The target is ArsD, the trans-acting repressor of the bacterial arsenical resistance operon.

Target sequence: MTKLEVYDPAMCCSTGVCGPEVDPALVAFAADLKWVAEQGIAVQRYNLGTEPQAFAANPLVLKEMEAGMDRLPIIAVDGHIIATGIYLTREQLAAKLGLTPSKPRITVKADGSSCCSPKTGCC

Starting nanobody, numbered sequentially along its chain: QWQLVESGGGLVQAGGSLRLSCTASGFTFDILFMGWYRQTAGNEREWVAFINRVGITDYADSVKGRFTISRDNAKNTVYLQMNSLKPEDTAVYYCAAFAPGETGLSWGQGTPVTVSS

Modelled complex:
């Protein structure tokens, strides 16, 4: 089974969206990971602040972080790093995973807002 | 085998300051970055700060502007300067070192910090 791993910086919640300000790109990325999981891809997401063991267990991730904390996030497919320092768009994720990126994008409902508001207790 | 040796914890009044130190000792080790975590009774460890090999830092929102992490690579030592301390900062503070190797992550034994009101 193809596996997608995301290594988030410590400043983000486990969904990759943190703080009082909503970043639409980060909200879209969380929804895009849900879409990727719906395609049968195993999706794992780690936060450096809460799950440091996952970072320490991956020598390639540790090596990238030598250059600085701005190398996060790190996105990997089957153990191969495909992006550093940026969150990929749905189209870029689909291309890297061999998926069809043109599915209609339904307006994200509760999923897109559940972790991006301090009023709801960002996860 | 190397060890993390922490010091500088103790009792301080609210508004006061403490400086924690953490030294990696025992042999040469390629430490990629170091950090501080803290733990209150009955809770999971909470991240506080990181610093990488070249001195780039990051902090939890709860301590930004009050805590400063710094590093002396010649001494394999990281420091946490804690200013404007609050009772909420009361915890056992743990040093962590991230390095290549079988475990990749090592912890100190912890140094207790108590901030009295």

Every structure and binding outcome here comes from a computed prediction, with nothing measured.

The first variant puts valine in place of the binder's Phe33 in CDR1 and aspartate in place of Phe50 in CDR2. It ranks far worse than the starting design, which remains the parent, the best design so far and the one that receives the next mutations. In the parent, Phe33 rests on target Met65, and Phe50 covers target Ala10, Leu48 and Met69. The variant has no reliable predicted placement. Putting a charge on that greasy patch is probably costly, but either mutation could be responsible.

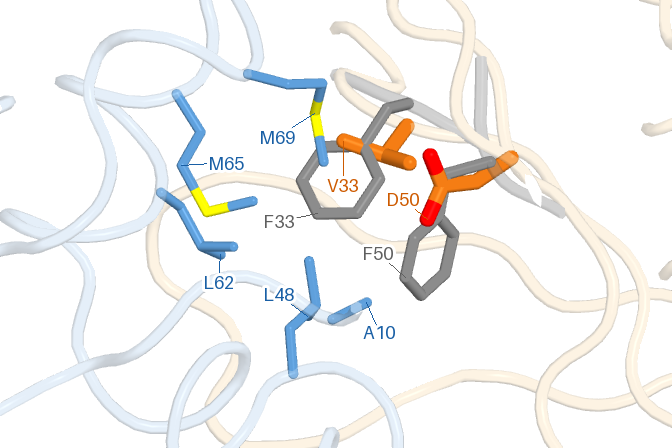
Valine at 33 and aspartate at 50, overlaid on the parent's pose near target Leu48, Met65 and Met69, with old side chains gray, new ones orange and target residues blue. Throughout, dashed lines are the polar contacts of just the one model drawn; the discussion ignores those that don't recur across predictions.

With aspartate in place of Arg53 in CDR2 and alanine in place of Gly104 in CDR3, the binder comes out far behind in the prediction. Arg53 forms a salt bridge with target Glu66 in the parent, while Gly104 only grazes target Ala56. Reversing the charge could turn attraction into repulsion, though the variant's pose is too uncertain to show this, and the alanine may contribute.

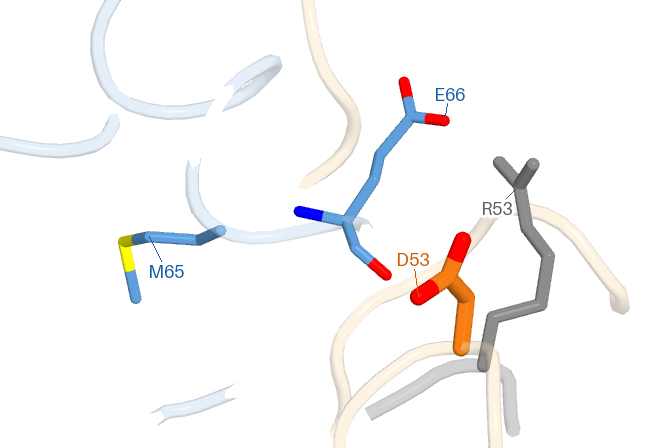
Aspartate in place of Arg53, overlaid on the parent's pose beside target Met65 and Glu66.

Threonine in place of Phe50, together with leucine in place of Phe98 in CDR3, ranks worse. The parent's Phe98 lies across target Leu48, Pro52, Ala56 and Leu62, so two aromatic rings on nonpolar surface give way to smaller side chains. No dependable pose emerges, and lost hydrophobic coverage is only a plausible explanation.

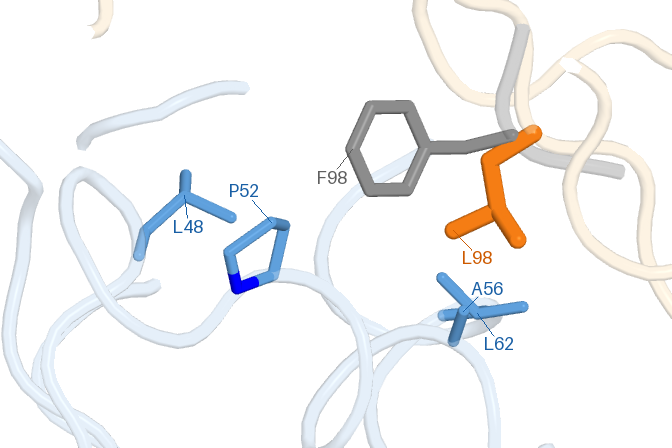
Leucine in place of Phe98, overlaid on the parent's pose among target Leu48, Pro52, Ala56 and Leu62.

Next come arginine in place of Phe98 and glycine in place of Ala99, and the modelled interface deteriorates sharply. Ala99 only brushes target Leu62, whereas Phe98 sits in a hydrophobic patch that offers arginine no countercharge. Glycine may also loosen CDR3. The variant cannot be placed with confidence, so both ideas remain inferences.

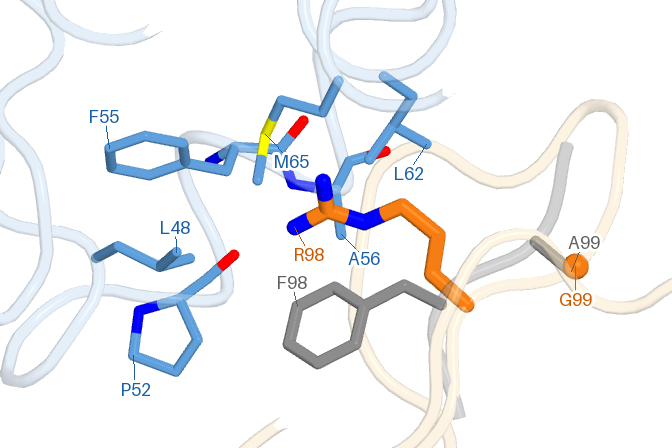
Arginine at 98 and glycine at 99, overlaid on the parent's pose near target Leu48, Pro52, Ala56 and Leu62.

Leucine in place of Phe33 comes out ahead in the prediction and becomes the parent. The ring leaned on target Met65, while the leucine settles against target Met69. Elsewhere, binder Asn52 gains a hydrogen bond to the backbone of target Glu66, and binder Phe50 loses touch with target Ala10. A smaller side chain that is still hydrophobic may let the neighboring CDR2 sit more comfortably.

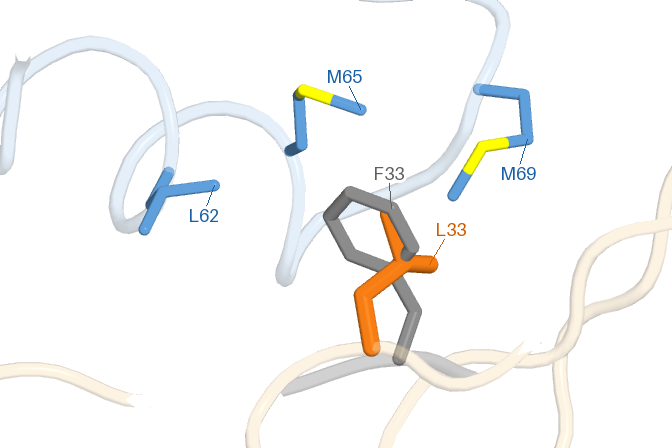
Leucine in place of Phe33, with target Leu62, Met65 and Met69.

In CDR2, the next variant has aspartate in place of Asn52 and lysine in place of Ile56. The modelled interface improves, and both mutations carry forward. Asp52 trades the old hydrogen bond to the target backbone at Glu66 for one at Met69, and lies against target Gly68 and Met69. Where Ile56 touched Gly68, Lys56 reaches target Asp70 and forms a salt bridge. Binder Phe50 regains target Ala10, but binder Arg53 gives up its bridge to Glu66. The new polar pairings seem to outweigh that loss, although neither mutation can take the credit alone.

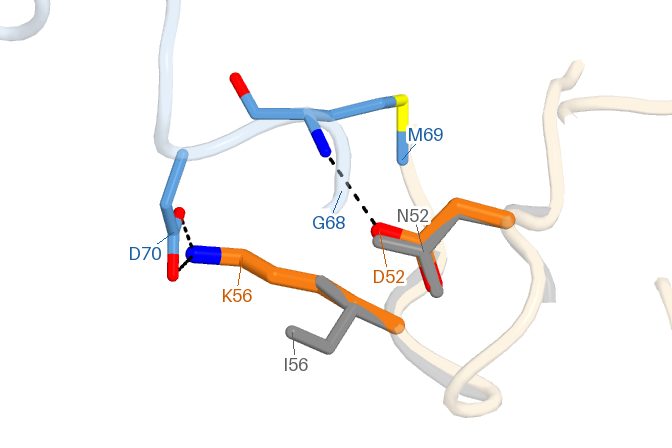
Aspartate at 52 and lysine at 56 beside target Gly68, Met69 and Asp70, with the earlier binder overlaid on the new pose.

Valine in place of Leu105 in CDR3 ranks about level with the parent and is not kept. Like leucine, it contacts target Pro52 and Gln53, and its backbone adds a hydrogen bond to Gln53. The binder's framework residues Tyr37 and Trp107 both come off Pro52, which may cancel the gain.

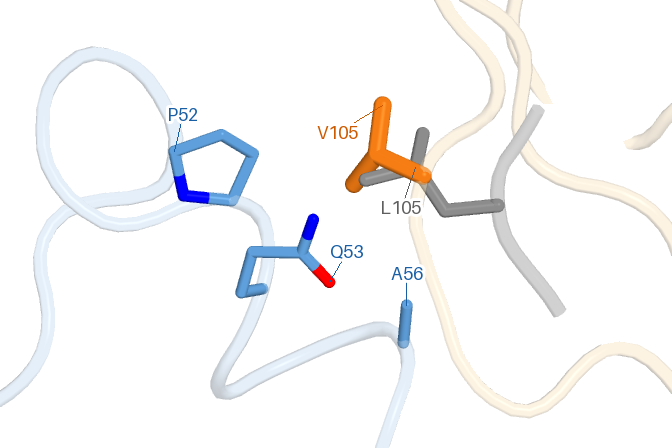
Valine in place of Leu105, with target Pro52, Gln53 and Ala56.

Tryptophan in place of Phe50 leaves the ranking essentially unchanged, so phenylalanine stays. The larger ring keeps target Leu48 and Met69 but drops Ala10. Binder Phe98 picks up target Phe55, while binder Trp107 leaves target Pro52. The site appears to accept a bigger aromatic without rewarding it.

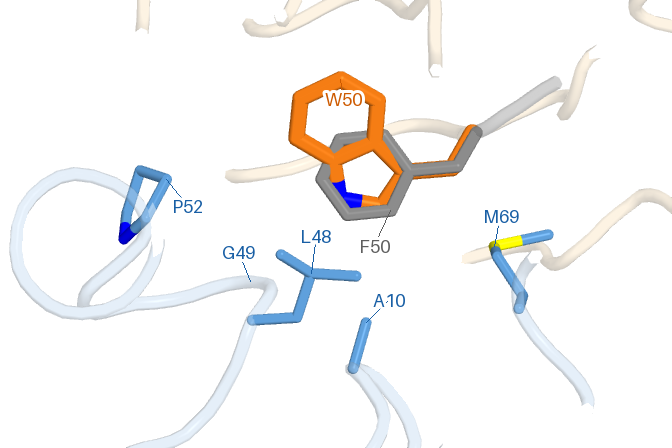
Tryptophan in place of Phe50, near target Ala10, Leu48 and Met69.

With tyrosine in place of Phe98, the variant ranks worse. In the current parent, Phe98 contacts target Leu48, Pro52 and Ala56, whereas tyrosine meets Ala56 and Leu62. Binder Tyr37 also loses its hydrogen bond to the backbone of Leu48, and binder Leu32 and Leu105 part from target Leu62 and Gln53, respectively. The added hydroxyl may be awkward to accommodate in this largely nonpolar spot.

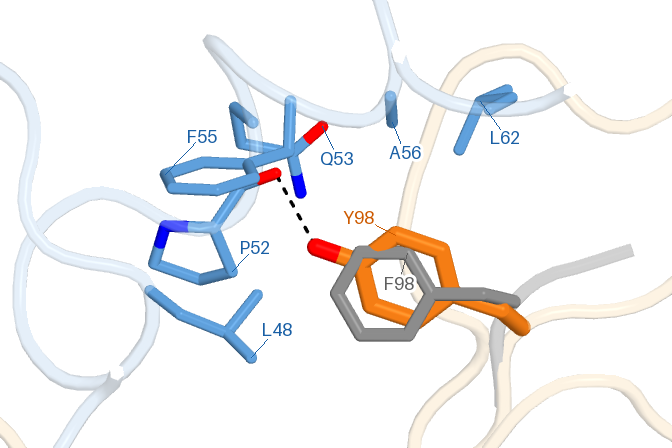
Tyrosine in place of Phe98, among target Leu48, Pro52, Ala56 and Leu62.

Tryptophan in place of Leu33 falls far behind in the prediction. The parent's leucine nestles against target Leu48 and Met69, but the tryptophan lands on target Pro52 and Ala56, with the whole binder in a different pose. Since leucine also outranked phenylalanine here, the likely lesson is that position 33 has limited room.

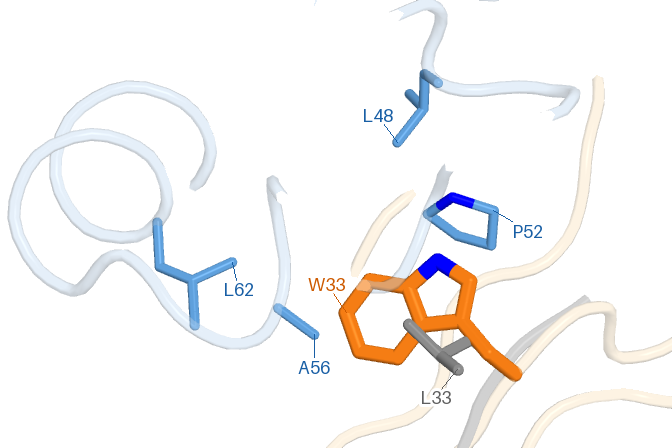
Tryptophan in place of Leu33 near target Leu48, Pro52 and Ala56, with the earlier binder overlaid on the new pose.

Tryptophan in place of Phe98 comes out roughly even, and the parent stands. It keeps target Pro52 and Ala56, loses target Leu48, and forms a hydrogen bond to the backbone of Pro52. That bond may compensate for the lost packing. Bulk alone therefore seems unlikely to explain the tyrosine result.

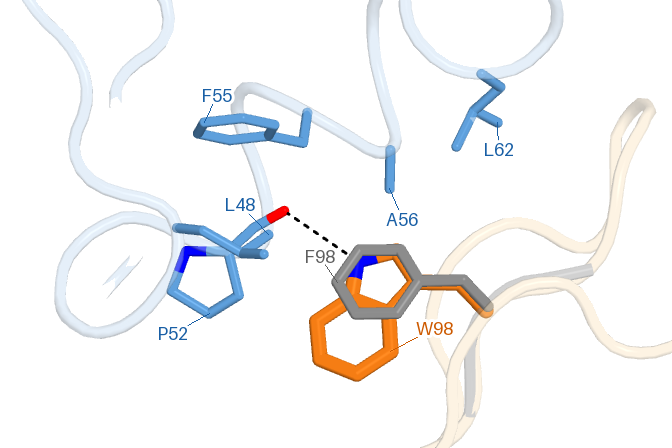
Tryptophan in place of Phe98, with target Leu48, Pro52 and Ala56.

When the binder takes serine in place of Asp52 and asparagine in place of Lys56, the modelled interface deteriorates. The bond to the target's Met69 backbone and the bridge to its Asp70 disappear. In a shifted pose, Ser52 and Asn56 hydrogen-bond to the target backbone at Glu66 and Ala67. Binder Arg53 recovers its bridge to Glu66, but binder Leu32, Trp47 and Phe50 each lose some packing. The aspartate and lysine pair apparently holds CDR2 in a more favorable position than these neutral substitutes do.

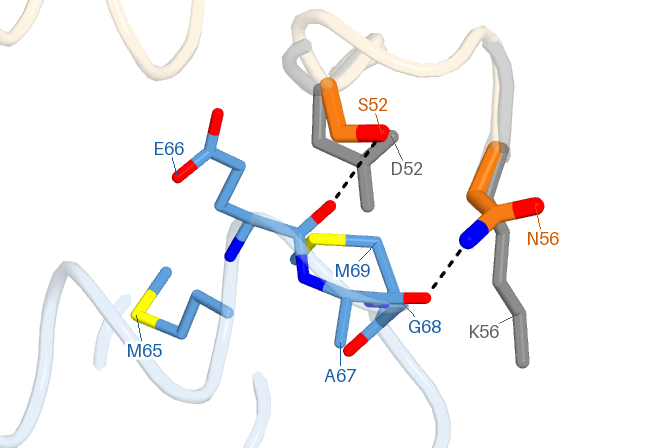
Serine at 52 and asparagine at 56 along target Met65 to Met69, with the earlier binder overlaid on the new pose.

Tyrosine in place of Glu102 and serine in place of Gly104, both in CDR3, make no real difference to the ranking and are left behind. Glu102 has no consistent partner, and the tyrosine only skims target Ala56 and Leu62. Position 104 stays just as peripheral, with serine brushing target Gln53 and Ala56. Small changes nearby appear to balance, including binder Phe98 gaining target Phe55 and binder Trp107 losing target Pro52.

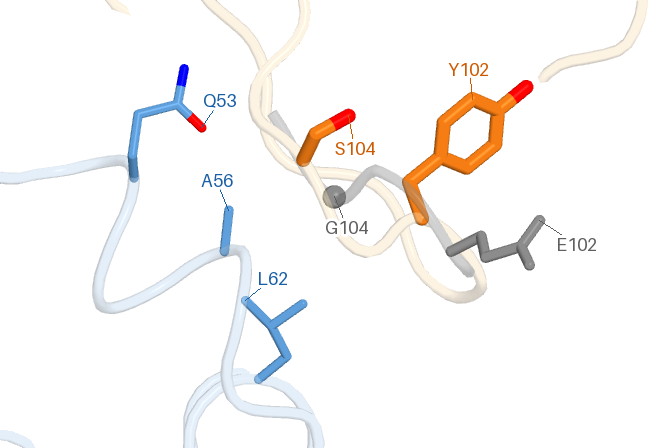
Tyrosine at 102 and serine at 104, with target Gln53, Ala56 and Leu62.

A variant combining glutamate in place of Asp58 in CDR2 with tyrosine in place of Phe98 comes out behind in the prediction. Glu58 keeps the aspartate's contact with target Met69 and adds target Met11. This time Tyr98 lies against target Leu48, Phe55, Ala56 and Leu62, and hydrogen-bonds to the backbone of target Pro52. These contacts do not explain the drop, though it agrees with the result for tyrosine alone.

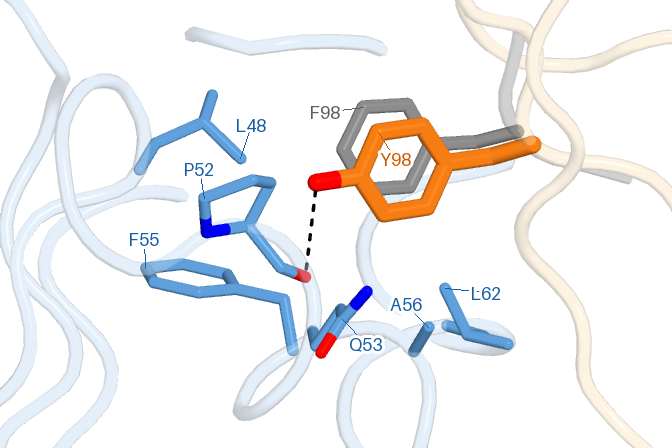
Tyrosine in place of Phe98, surrounded by target Leu48, Pro52, Phe55, Ala56 and Leu62.

Asparagine in place of Phe98 ranks worse. The short polar side chain touches only target Leu62, giving up the ring's contacts with target Leu48, Pro52 and Ala56. Binder Leu105 now reaches Ala56, while binder Trp107 loses Pro52. Asparagine probably offers too little nonpolar surface for this patch.

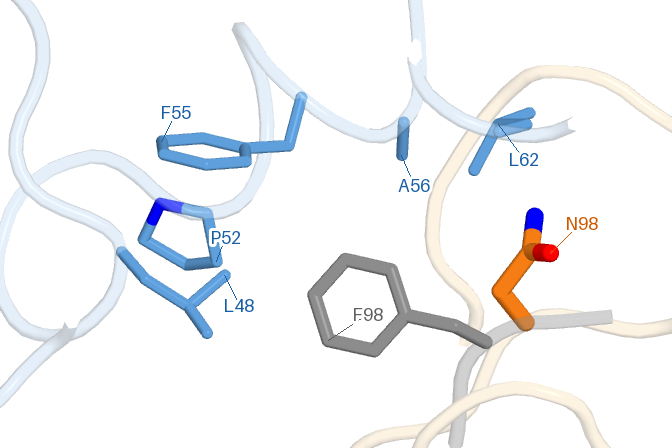
Asparagine in place of Phe98, with target Leu48, Pro52, Ala56 and Leu62.

With threonine in place of Asp58 and arginine in place of Pro100 in CDR3, the modelled interface improves, giving a new parent. Thr58 rests on target Met69 as the aspartate did. Proline hardly reached target Glu66, but arginine lies against it and forms a salt bridge. The binder's framework also engages the target's C-terminal tail: Glu46 and Ser62 hydrogen-bond to the backbone of target Cys122 and Gly121, respectively, and Asp61 touches target Cys123. Giving Glu66 a positive partner again is an appealing explanation, but the two mutations are not tested separately.

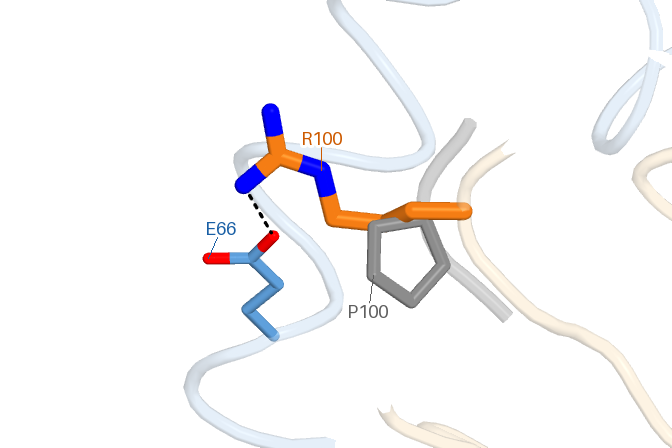
Arginine in place of Pro100, beside target Glu66.

Isoleucine in place of Val54 in CDR2 about ties with the parent and is not adopted. Valine grazes target Ala67, and isoleucine merely extends that light touch to target Gly68. The hydrogen bonds from binder Glu46 and Ser62 to the tail vanish without evident cost, which suggests they contribute little.

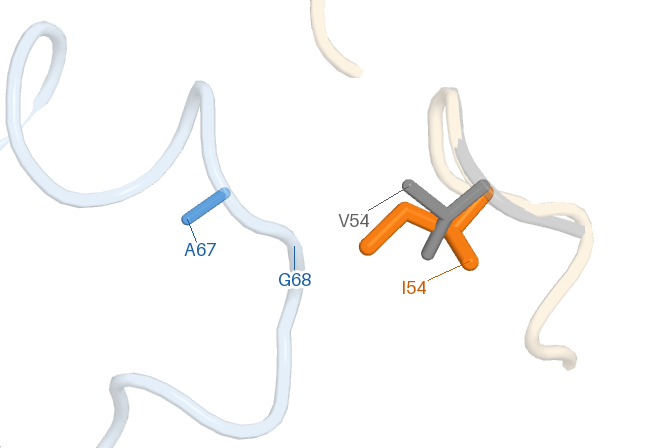
Isoleucine in place of Val54, with target Ala67 and Gly68.

Lysine in place of Arg100, paired with alanine in place of Leu105, ranks far worse. Lysine preserves the salt bridge to target Glu66, but alanine gives up leucine's packing against target Pro52 and Gln53, and only skims Gln53 and Ala56. Binder Glu46 loses its bond to the tail, and binder Lys56 no longer packs against target Asp70. Trimming position 105 is the likelier cause, since valine kept that packing and was tolerated, but a cost from the lysine cannot be excluded.

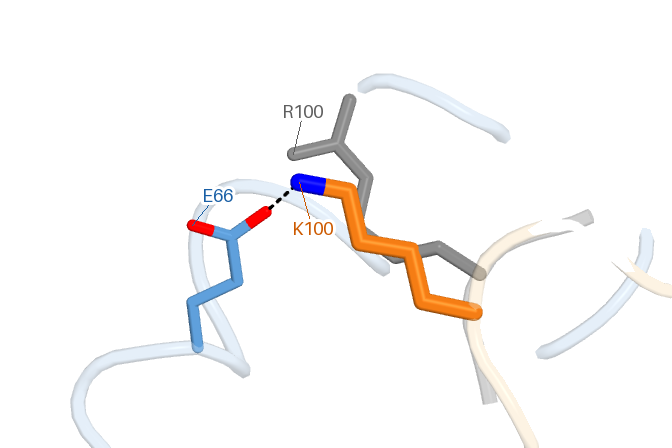
Lysine in place of Arg100, beside target Glu66.

The best design overall carries Leu33, Asp52, Lys56, Thr58 and Arg100. It ranks far better than the start, and its interface is predicted with confidence.

Final sequence: QWQLVESGGGLVQAGGSLRLSCTASGFTFDILLMGWYRQTAGNEREWVAFIDRVGKTTYADSVKGRFTISRDNAKNTVYLQMNSLKPEDTAVYYCAAFARGETGLSWGQGTPVTVSS

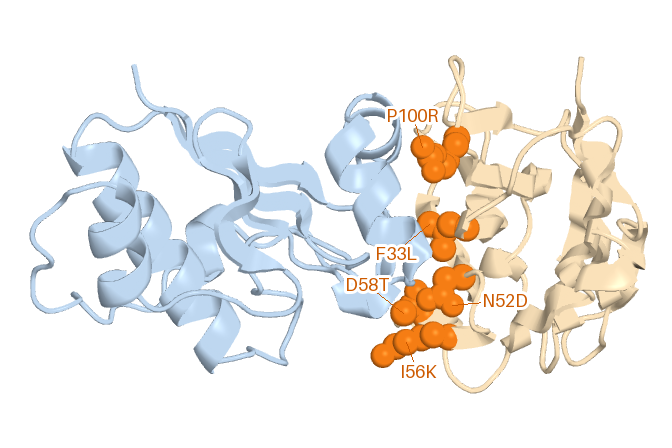
The whole final complex, with the target pale blue, the binder pale orange and the side chains that differ from the start as orange spheres.

Against ArsD, the predictions favor a hydrophobic center with matched charges beside it. On target Leu48 and Met69, they prefer leucine at binder position 33 and a ring at 50, either phenylalanine or tryptophan. The patch around target Pro52 and Ala56 suits phenylalanine or tryptophan at 98, with leucine or valine nearby at 105. Binder Leu32, Tyr37, Trp47 and Trp107 complete this surface, though their preferences are untested. The favored polar arrangement has binder Asp52 bonding to the target's Met69 backbone, Lys56 paired with target Asp70, and Arg100 paired with target Glu66, alongside Thr58 on Met69.

The predictions disfavor tryptophan at 33, tyrosine or asparagine at 98, and the serine and asparagine pair at 52 and 56. Less certainly, because each came with another mutation, they also argue against small polar residues at 50, aspartate at 53, leucine or arginine at 98, and alanine at 105. The mutations tried at the binder's fringe, at 54, 102 and 104, bring no predicted gain.